The target was a cupredoxin from Pleosporales.

Target sequence: MFSSTLVALAALPLAFAQYYPQANATSTYAPSASGTAAPAVQTVTVGLGGLIFTPDTIHAKAGEKIAFEFYPKNHSVVQADFDNPCNPSDNAIFSGFFPTTAPGPNEKTFEITVKDDKPIWLYCAALLPSPHCAQGMVAVINPP

Starting binder sequence: QKKKKKSSKLVAKLLELAFERMVERFPEAADQFYNIIDSSKSDDELINRFAHMFPEPNEFKNAIRSGDREALEELIDELPQ

Computed backbone of the complex, before any changes:
Amino acid sequence: MFSSTLVALAALPLAFAQYYPQANATSTYAPSASGTAAPAVQTVTVGLGGLIFTPDTIHAKAGEKIAFEFYPKNHSVVQADFDNPCNPSDNAIFSGFFPTTAPGPNEKTFEITVKDDKPIWLYCAALLPSPHCAQGMVAVINPP
Amino acid sequence: QKKKKKSSKLVAKLLELAFERMVERFPEAADQFYNIIDSSKSDDELINRFAHMFPEPNEFKNAIRSGDREALEELIDELPQ
């Protein structure tokens, strides 16, 4: 999707949710395989291969579960408000930190149940070796 | 750098210390810390938001609320990689 262009850079899932998930780009699904869209419980890897959530755009209906698997070295899942990135929202979803030895994944996971169809903006709060959220380690559930 | 929002004298002083130590240790996150301060409406809200950066959030909250400066400084200095 980002072979160039567009995109915009998106990354800024970061900062620009209108690019972050494309409604008709459900095609964007899960990363590796076009059919990797997870069924009953979707799995999101946190820190596999870099400062990244994979996938970083998740679609889920109320009642569905999302399980976060943690990879080296130390990551977290924290909810933010769209207007205030890298800052926890009121009563934010917060996994705590999952220090993980290579190769991972950590034996412990963090699971949430999606309550409705509203967007949930997520980031990693780890600060070392440099701030993960500032490096673009963010995700969104149910982008608008 | 902006001054922190204050509601009680002792807690506010420890929050200011925590902010200064966090900026010193993590200068690349200074803007993030300022945004947490600017968007918080009370010291309790600020304490709760800063705690999300700590492996043991309740230890951080307890250090601030009990006035335990030494514990607070140790928690900040020992933040894991």

All structures and binding outcomes reported here were computed, and none was measured.

In the I36R variant, predicted recognition of the target was far poorer than in the starting design, the first incumbent. I36, in the binder's second helix, had packed against target N87, and with arginine there no reliable complex emerged. A long, charged side chain probably could not be accommodated where a compact hydrophobic one had sat.

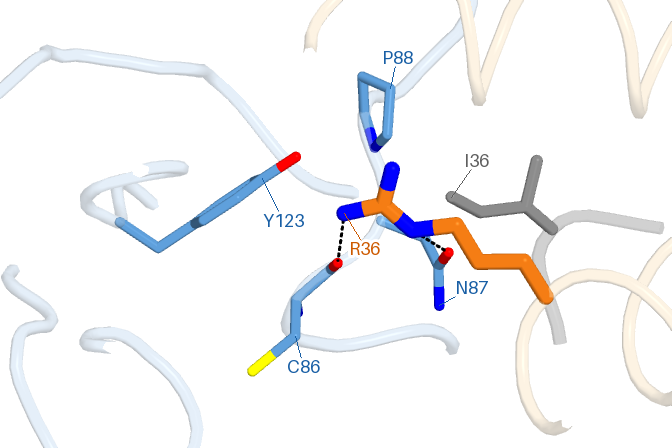
Binder mutation I36R near target C86, N87, P88 and Y123, with the old side chain in gray, the new one in orange and target residues in blue. These views use one predicted model apiece and draw its polar contacts as dashes; the text goes by what most predictions agree on, which may be fewer bonds.

The modelled grip of the P57S variant loosened. P57, in the binder's fourth helix, had rested on target F94, which serine only grazed. Proline offers an aromatic ring a nonpolar face that serine lacks, and new packing of binder H52 on target V78 and binder P55 on target F97 apparently did not compensate.

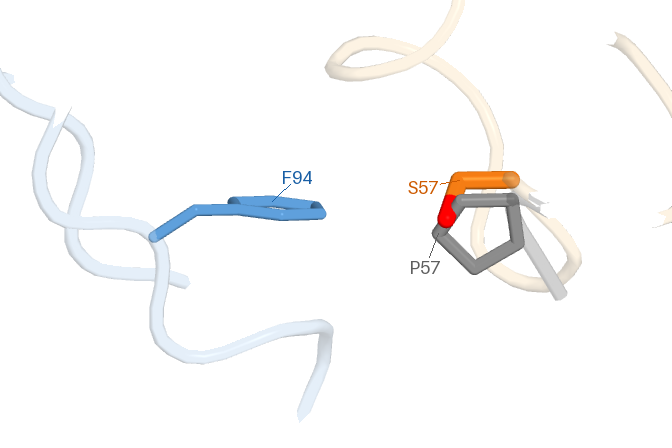
Binder mutation P57S beside target F94.

With E28D and M53K, the binder was predicted to bind far worse. Binder E28, in the second helix, had packed on target P131, while M53, in the third, had brushed target F97 and L127. The candidate found no dependable binding mode. A lysine charge beside those nonpolar residues was a plausible cause, although the shortened acid could also have contributed.

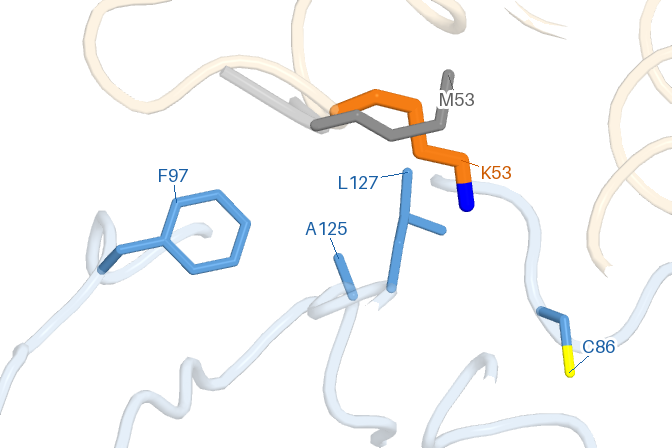
Binder mutation M53K with target C86, F97, A125 and L127.

In the variant combining R25K, F26Y, E28T and E45Y, computed recognition fell far below the incumbent's. Binder R25, F26 and E28 had lain along target L127, L128 and P131, and binder E45 had sat near the like charge of target D90. Any relief from removing that acid did not yield a credible complex, and the loss could not be assigned to one mutation.

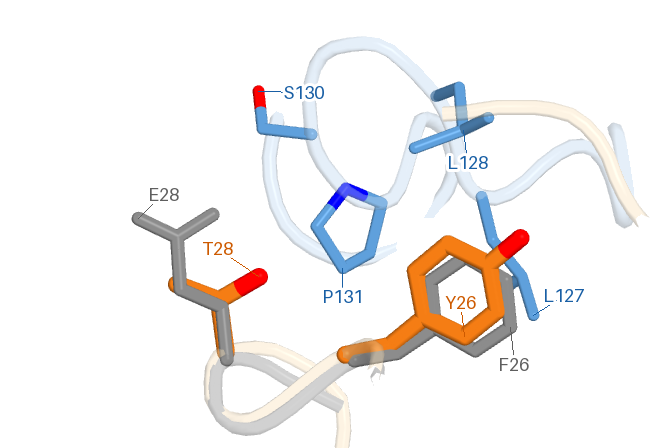
Binder mutations E28T and F26Y, laid onto the earlier design's pose, with target L127, L128, S130 and P131.

The predicted grip of the candidate carrying F26L, I36Q, R49H and H52V loosened greatly. Binder F26 had covered target L127 and L128, and I36 had met target N87. In the third helix, R49 and H52 had both packed on target P88, with R49 also pairing with target D90 and H52 reaching target F94. Disturbing so much of the interface together may explain why no convincing placement remained.

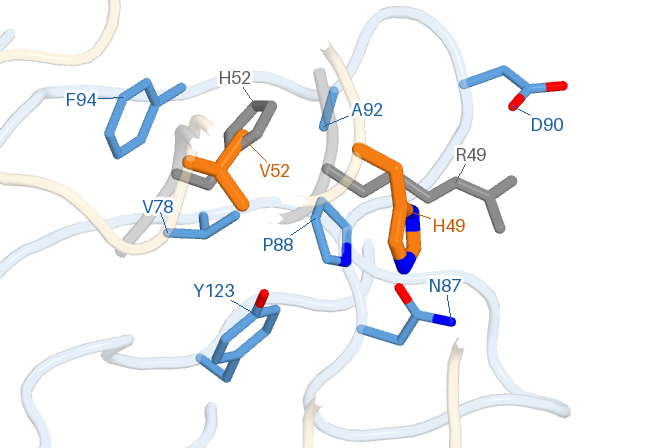
Binder mutations H52V and R49H, laid onto the earlier design's pose, with target V78, N87, P88, D90, A92, F94 and Y123.

With Q32E alone, the binder was expected to bind far worse. Q32, in the binder's second helix, had packed on target C86 and hydrogen-bonded to its backbone, whereas the variant could not be placed with confidence. Glutamate has nearly the same shape as glutamine, so the likely problem was a negative charge in a sheltered site.

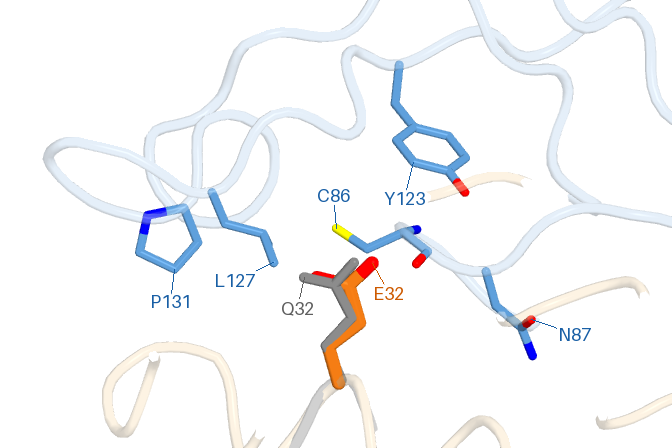
Binder mutation Q32E, laid onto the earlier design's pose, with target C86, N87, Y123, L127 and P131.

In the E28D, A51E, H52A and Q81M variant, modelled recognition was much poorer, with no settled complex. Binder A51 had made no lasting contact and Q81 only faint ones, but E28 had packed on target P131 and H52 on target P88 and F94. Removing the histidine ring may have left a gap, though E28D had now appeared in two large losses and was also suspect.

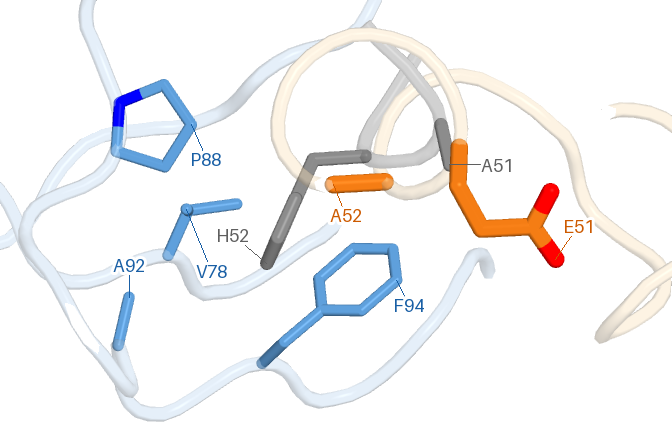
Binder mutations H52A and A51E, laid onto the earlier design's pose, with target V78, P88, A92 and F94.

The computed grip of the S7K and R49K variant tightened, and it became the incumbent. Position 7, in the binder's first helix, had no steady target contact before or after. K49 kept the packing on target P88 but exchanged arginine's salt bridge with target D90 for hydrogen bonds to target N87 and the P88 backbone. The slimmer lysine may have suited this loop better, although an indirect effect of S7K was not excluded.

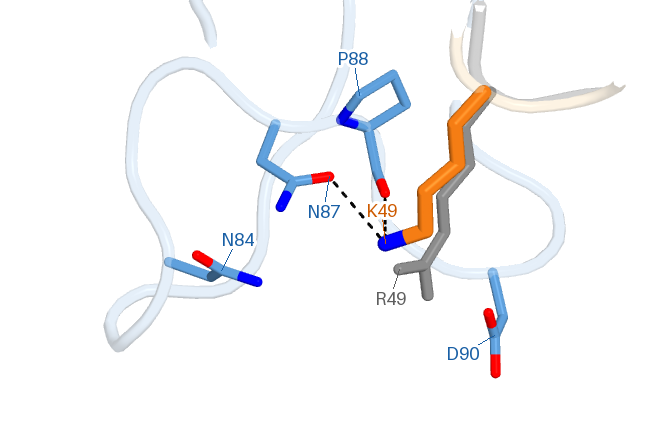
Binder mutation R49K with target N84, N87, P88 and D90.

With R25Q and K49R, the binder was predicted to bind far worse. Binder position 25 lost its light touch on target L128. The restored arginine regained the salt bridge with target D90 and gave up lysine's hydrogen bonds. This again suggested a preference for lysine, but the drop exceeded the preceding gain, so R25Q may have shared responsibility.

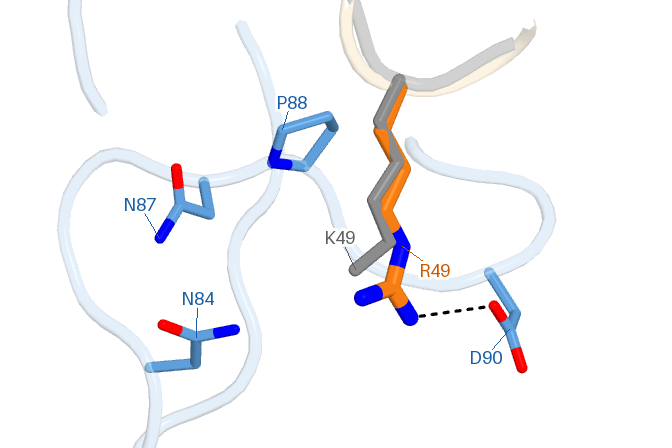
Binder mutation K49R with target N84, N87, P88 and D90.

In the variant bearing M22Y, A29M, F33V and M53E, predicted recognition was far poorer, and no trustworthy arrangement formed. Binder F33 had packed on target L127, which M22 and M53 also skimmed, and binder A29 had lain against target P131. Enlarging two side chains, shrinking another and adding an acid probably spoiled the fit around this hydrophobic patch.

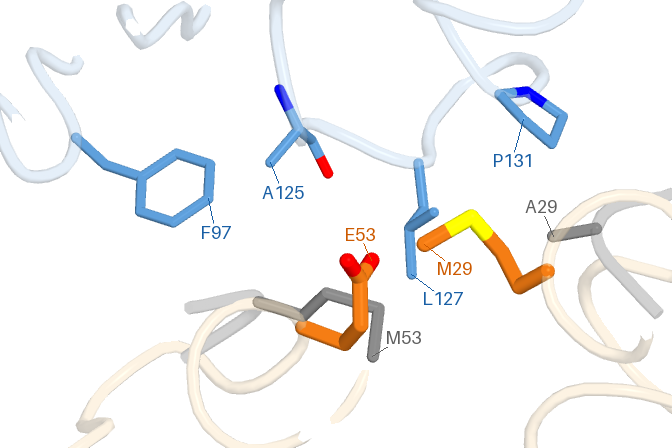
Binder mutations A29M and M53E, laid onto the earlier design's pose, with target F97, A125, L127 and P131.

The modelled grip of the E28I, Q32F, E45K and Q81E variant loosened sharply. Binder E28 and Q32 had packed on target P131 and C86 respectively, while Q81 had no persistent contact. Lysine at binder position 45 might have complemented target D90, yet no reliable complex formed. Crowding by the rigid phenylalanine was one possible explanation among several.

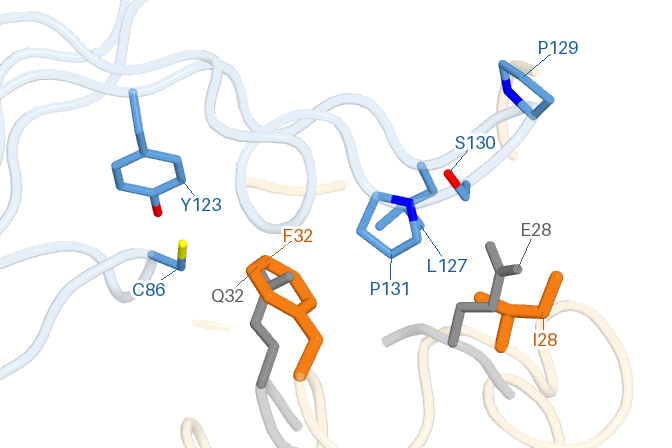
Binder mutations Q32F and E28I with target C86, Y123, L127, P129, S130 and P131.

With P55Q, the binder was expected to bind better, and this candidate became the incumbent. P55, in the loop after the binder's third helix, had only brushed target F97, whereas glutamine hydrogen-bonded to target N74. Binder M53, P80 and Q81 also gained packing on target L127, F97 and L128 respectively, although binder K49 lost its bond to target N87. The longer amide seemed to reach a polar partner unavailable to proline while the neighbouring surfaces settled together.

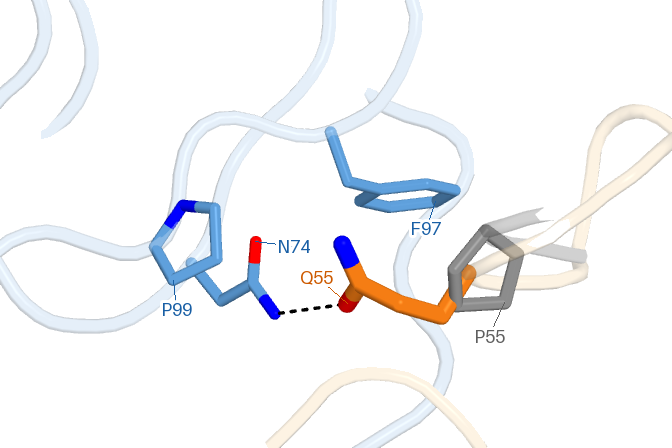
Binder mutation P55Q with target N74, F97 and P99.

In the M53L and Q81I variant, computed recognition was poorer than in the incumbent. Both binder positions kept their packing, on target L127 and L128 respectively, and the backbone of terminal I81 bonded to target N74. Binder Q55 switched from N74 to the backbone of target F97, and binder H52 left target V78. Those shifts may have been costly, but neither mutation was tested alone.

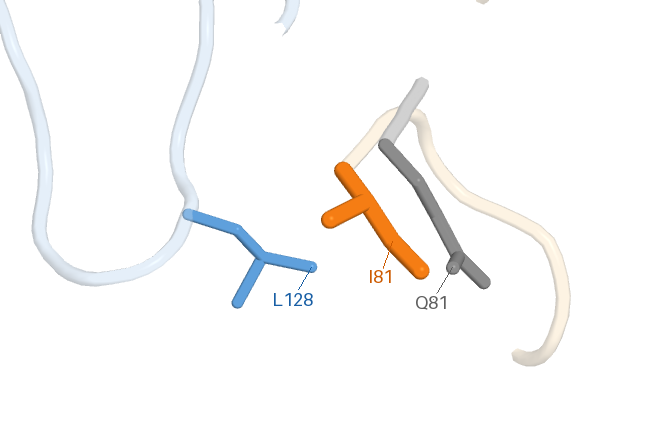
Binder mutation Q81I beside target L128.

The predicted grip of the N35A and S39R variant neither tightened nor loosened appreciably, and the incumbent stayed. In the binder's second helix, position 35 lost its backbone hydrogen bond to target N87. Position 39 traded hydrogen bonds with target N84 and N87 for packing on N84 and a salt bridge and backbone bond with target D83. Binder K49 also paired with target D90. These exchanges of polar contacts apparently cancelled out.

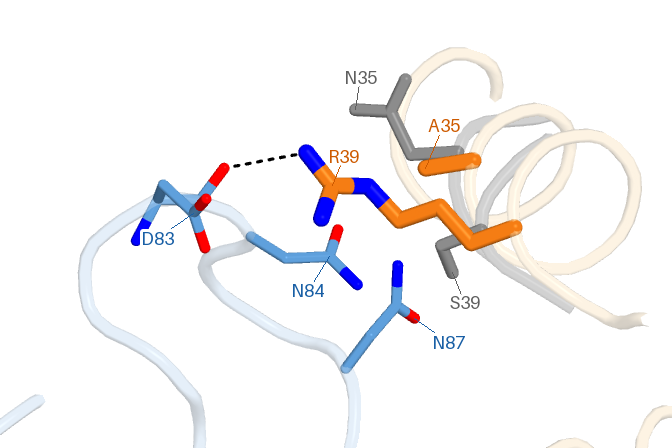
Binder mutations S39R and N35A with target D83, N84 and N87.

With K49I, P57F, L79R and Q81H, the binder was predicted to bind far worse. Binder K49 and P57 had packed on target P88 and F94, while L79 and Q81, in the binder's tail, had lain by target L128. No credible complex survived. Losing lysine's flexibility, enlarging the proline or bringing a charge near the target leucines could each have contributed.

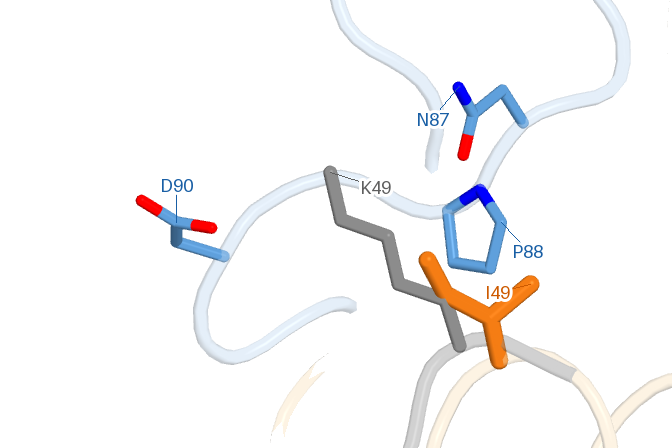
Binder mutation K49I, laid onto the earlier design's pose, with target N87, P88 and D90.

In the A29I variant, modelled recognition was far poorer, with no dependable placement. A29, in the binder's second helix, had packed on target P131. Since both side chains are nonpolar, size was the likely difficulty: branched isoleucine probably blocked the close approach that a methyl group allowed.

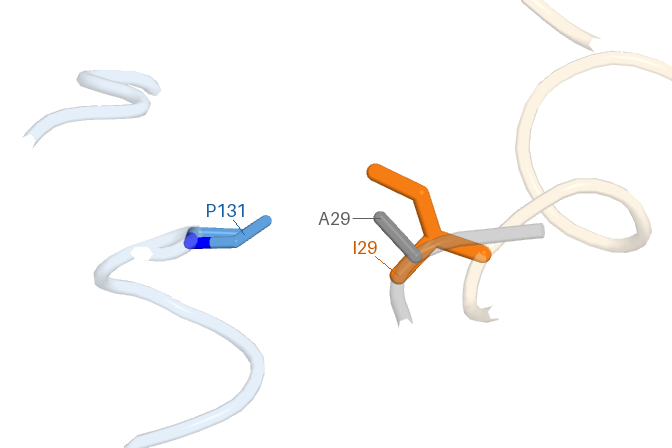
Binder mutation A29I beside target P131.

The computed grip of the K9A, F26Y, Q32I and M53L variant tightened, making it the incumbent. Binder position 9 remained without steady contact, Y26 kept target L128 but released L127, and L53 stayed on L127. Binder I32 gave up the hydrogen bond to target C86 and packed on both C86 and P131. Binder A29 moved onto target L127, while binder E28 and A29 left target P131 and binder I36 left target N87. Better nonpolar packing at position 32 was a reasonable, though unisolated, explanation. F26Y and M53L, both present in earlier losses, were evidently acceptable in this combination.

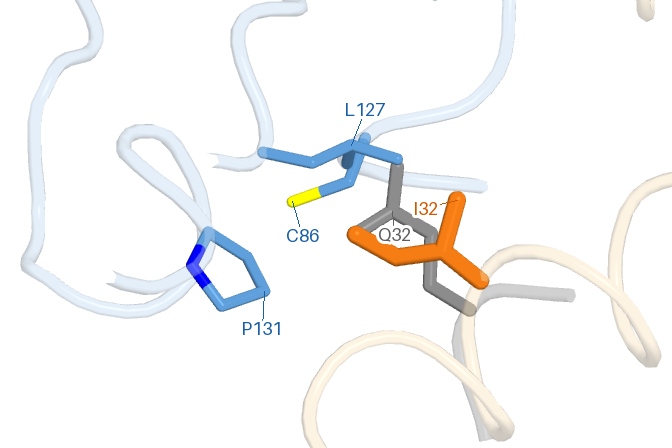
Binder mutation Q32I with target C86, L127 and P131.

With F33D and K49Q, the binder was expected to bind far worse. Binder F33 had packed on target L127 and K49 on target P88, and the candidate gave no convincing complex. Replacing an aromatic ring with a short acid against leucine seemed the harsher change, although losing the positive charge near target D90 may also have mattered.

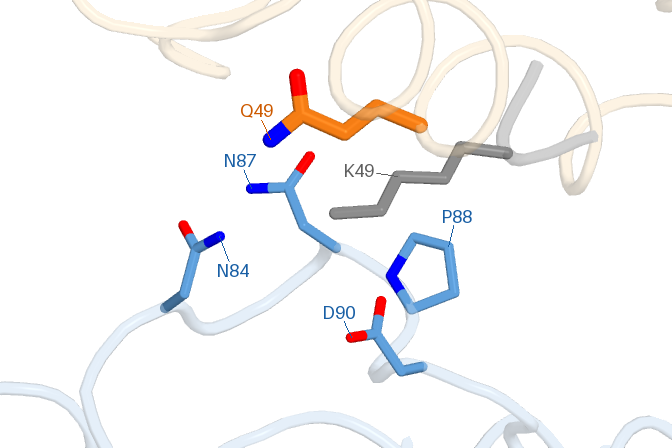
Binder mutation K49Q with target N84, N87, P88 and D90.

In the E56D and N58E variant, predicted recognition roughly equalled that of the incumbent, which was retained. Neither binder position, in the loop before the fourth helix and in that helix respectively, held a steady target contact before or after. Binder Q55 gained a hydrogen bond to the backbone of target F97 without evident benefit.

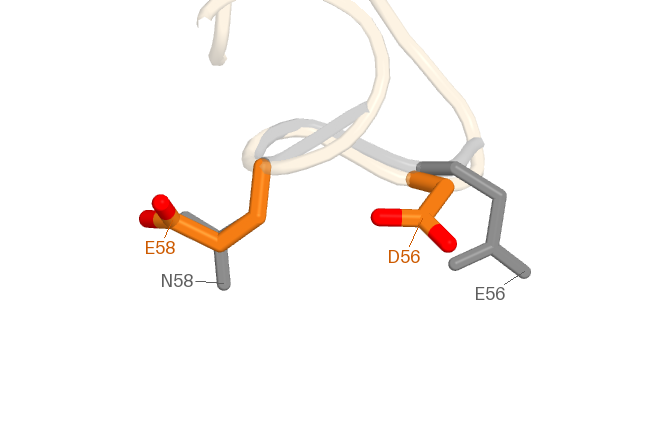
Binder mutations E56D and N58E, with no target residue close enough to be drawn.

The best design overall carried S7K, K9A, F26Y, Q32I, R49K, M53L and P55Q. It was predicted to bind far better than the starting design, with a confidently modelled interface.

Final binder sequence: QKKKKKKSALVAKLLELAFERMVERYPEAADIFYNIIDSSKSDDELINKFAHLFQEPNEFKNAIRSGDREALEELIDELPQ

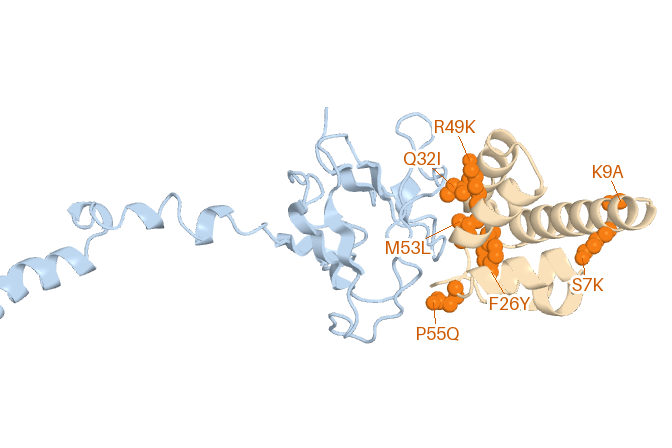
The final complex, with the target in pale blue, the binder in pale orange and side chains that differ from the start as orange spheres.

Taken together, the predictions favored close nonpolar packing around target C86, L127, L128 and P131. The binder supplied it through a small alanine at 29, isoleucine at 32, aromatic rings at 26 and 33 and leucine at 53, with Q81 and P80 covering target L128 and F97. Against target P88 and F94, the favored binder residues were lysine at 49, histidine at 52 and proline at 57. Polar contacts completed the interface, with binder Q55 bonding to target N74, and binder S39 and the N35 backbone to target N87.

The clearest changes to avoid, each predicted to be harmful alone, were isoleucine's bulk at binder position 29, glutamate at 32, arginine at 36 and serine at 57. Charges at 33 and 53 also appeared unfavorable, though only in combinations. Added salt bridges to target D83 or D90 brought no net predicted gain, suggesting that fit mattered more here than charge pairing.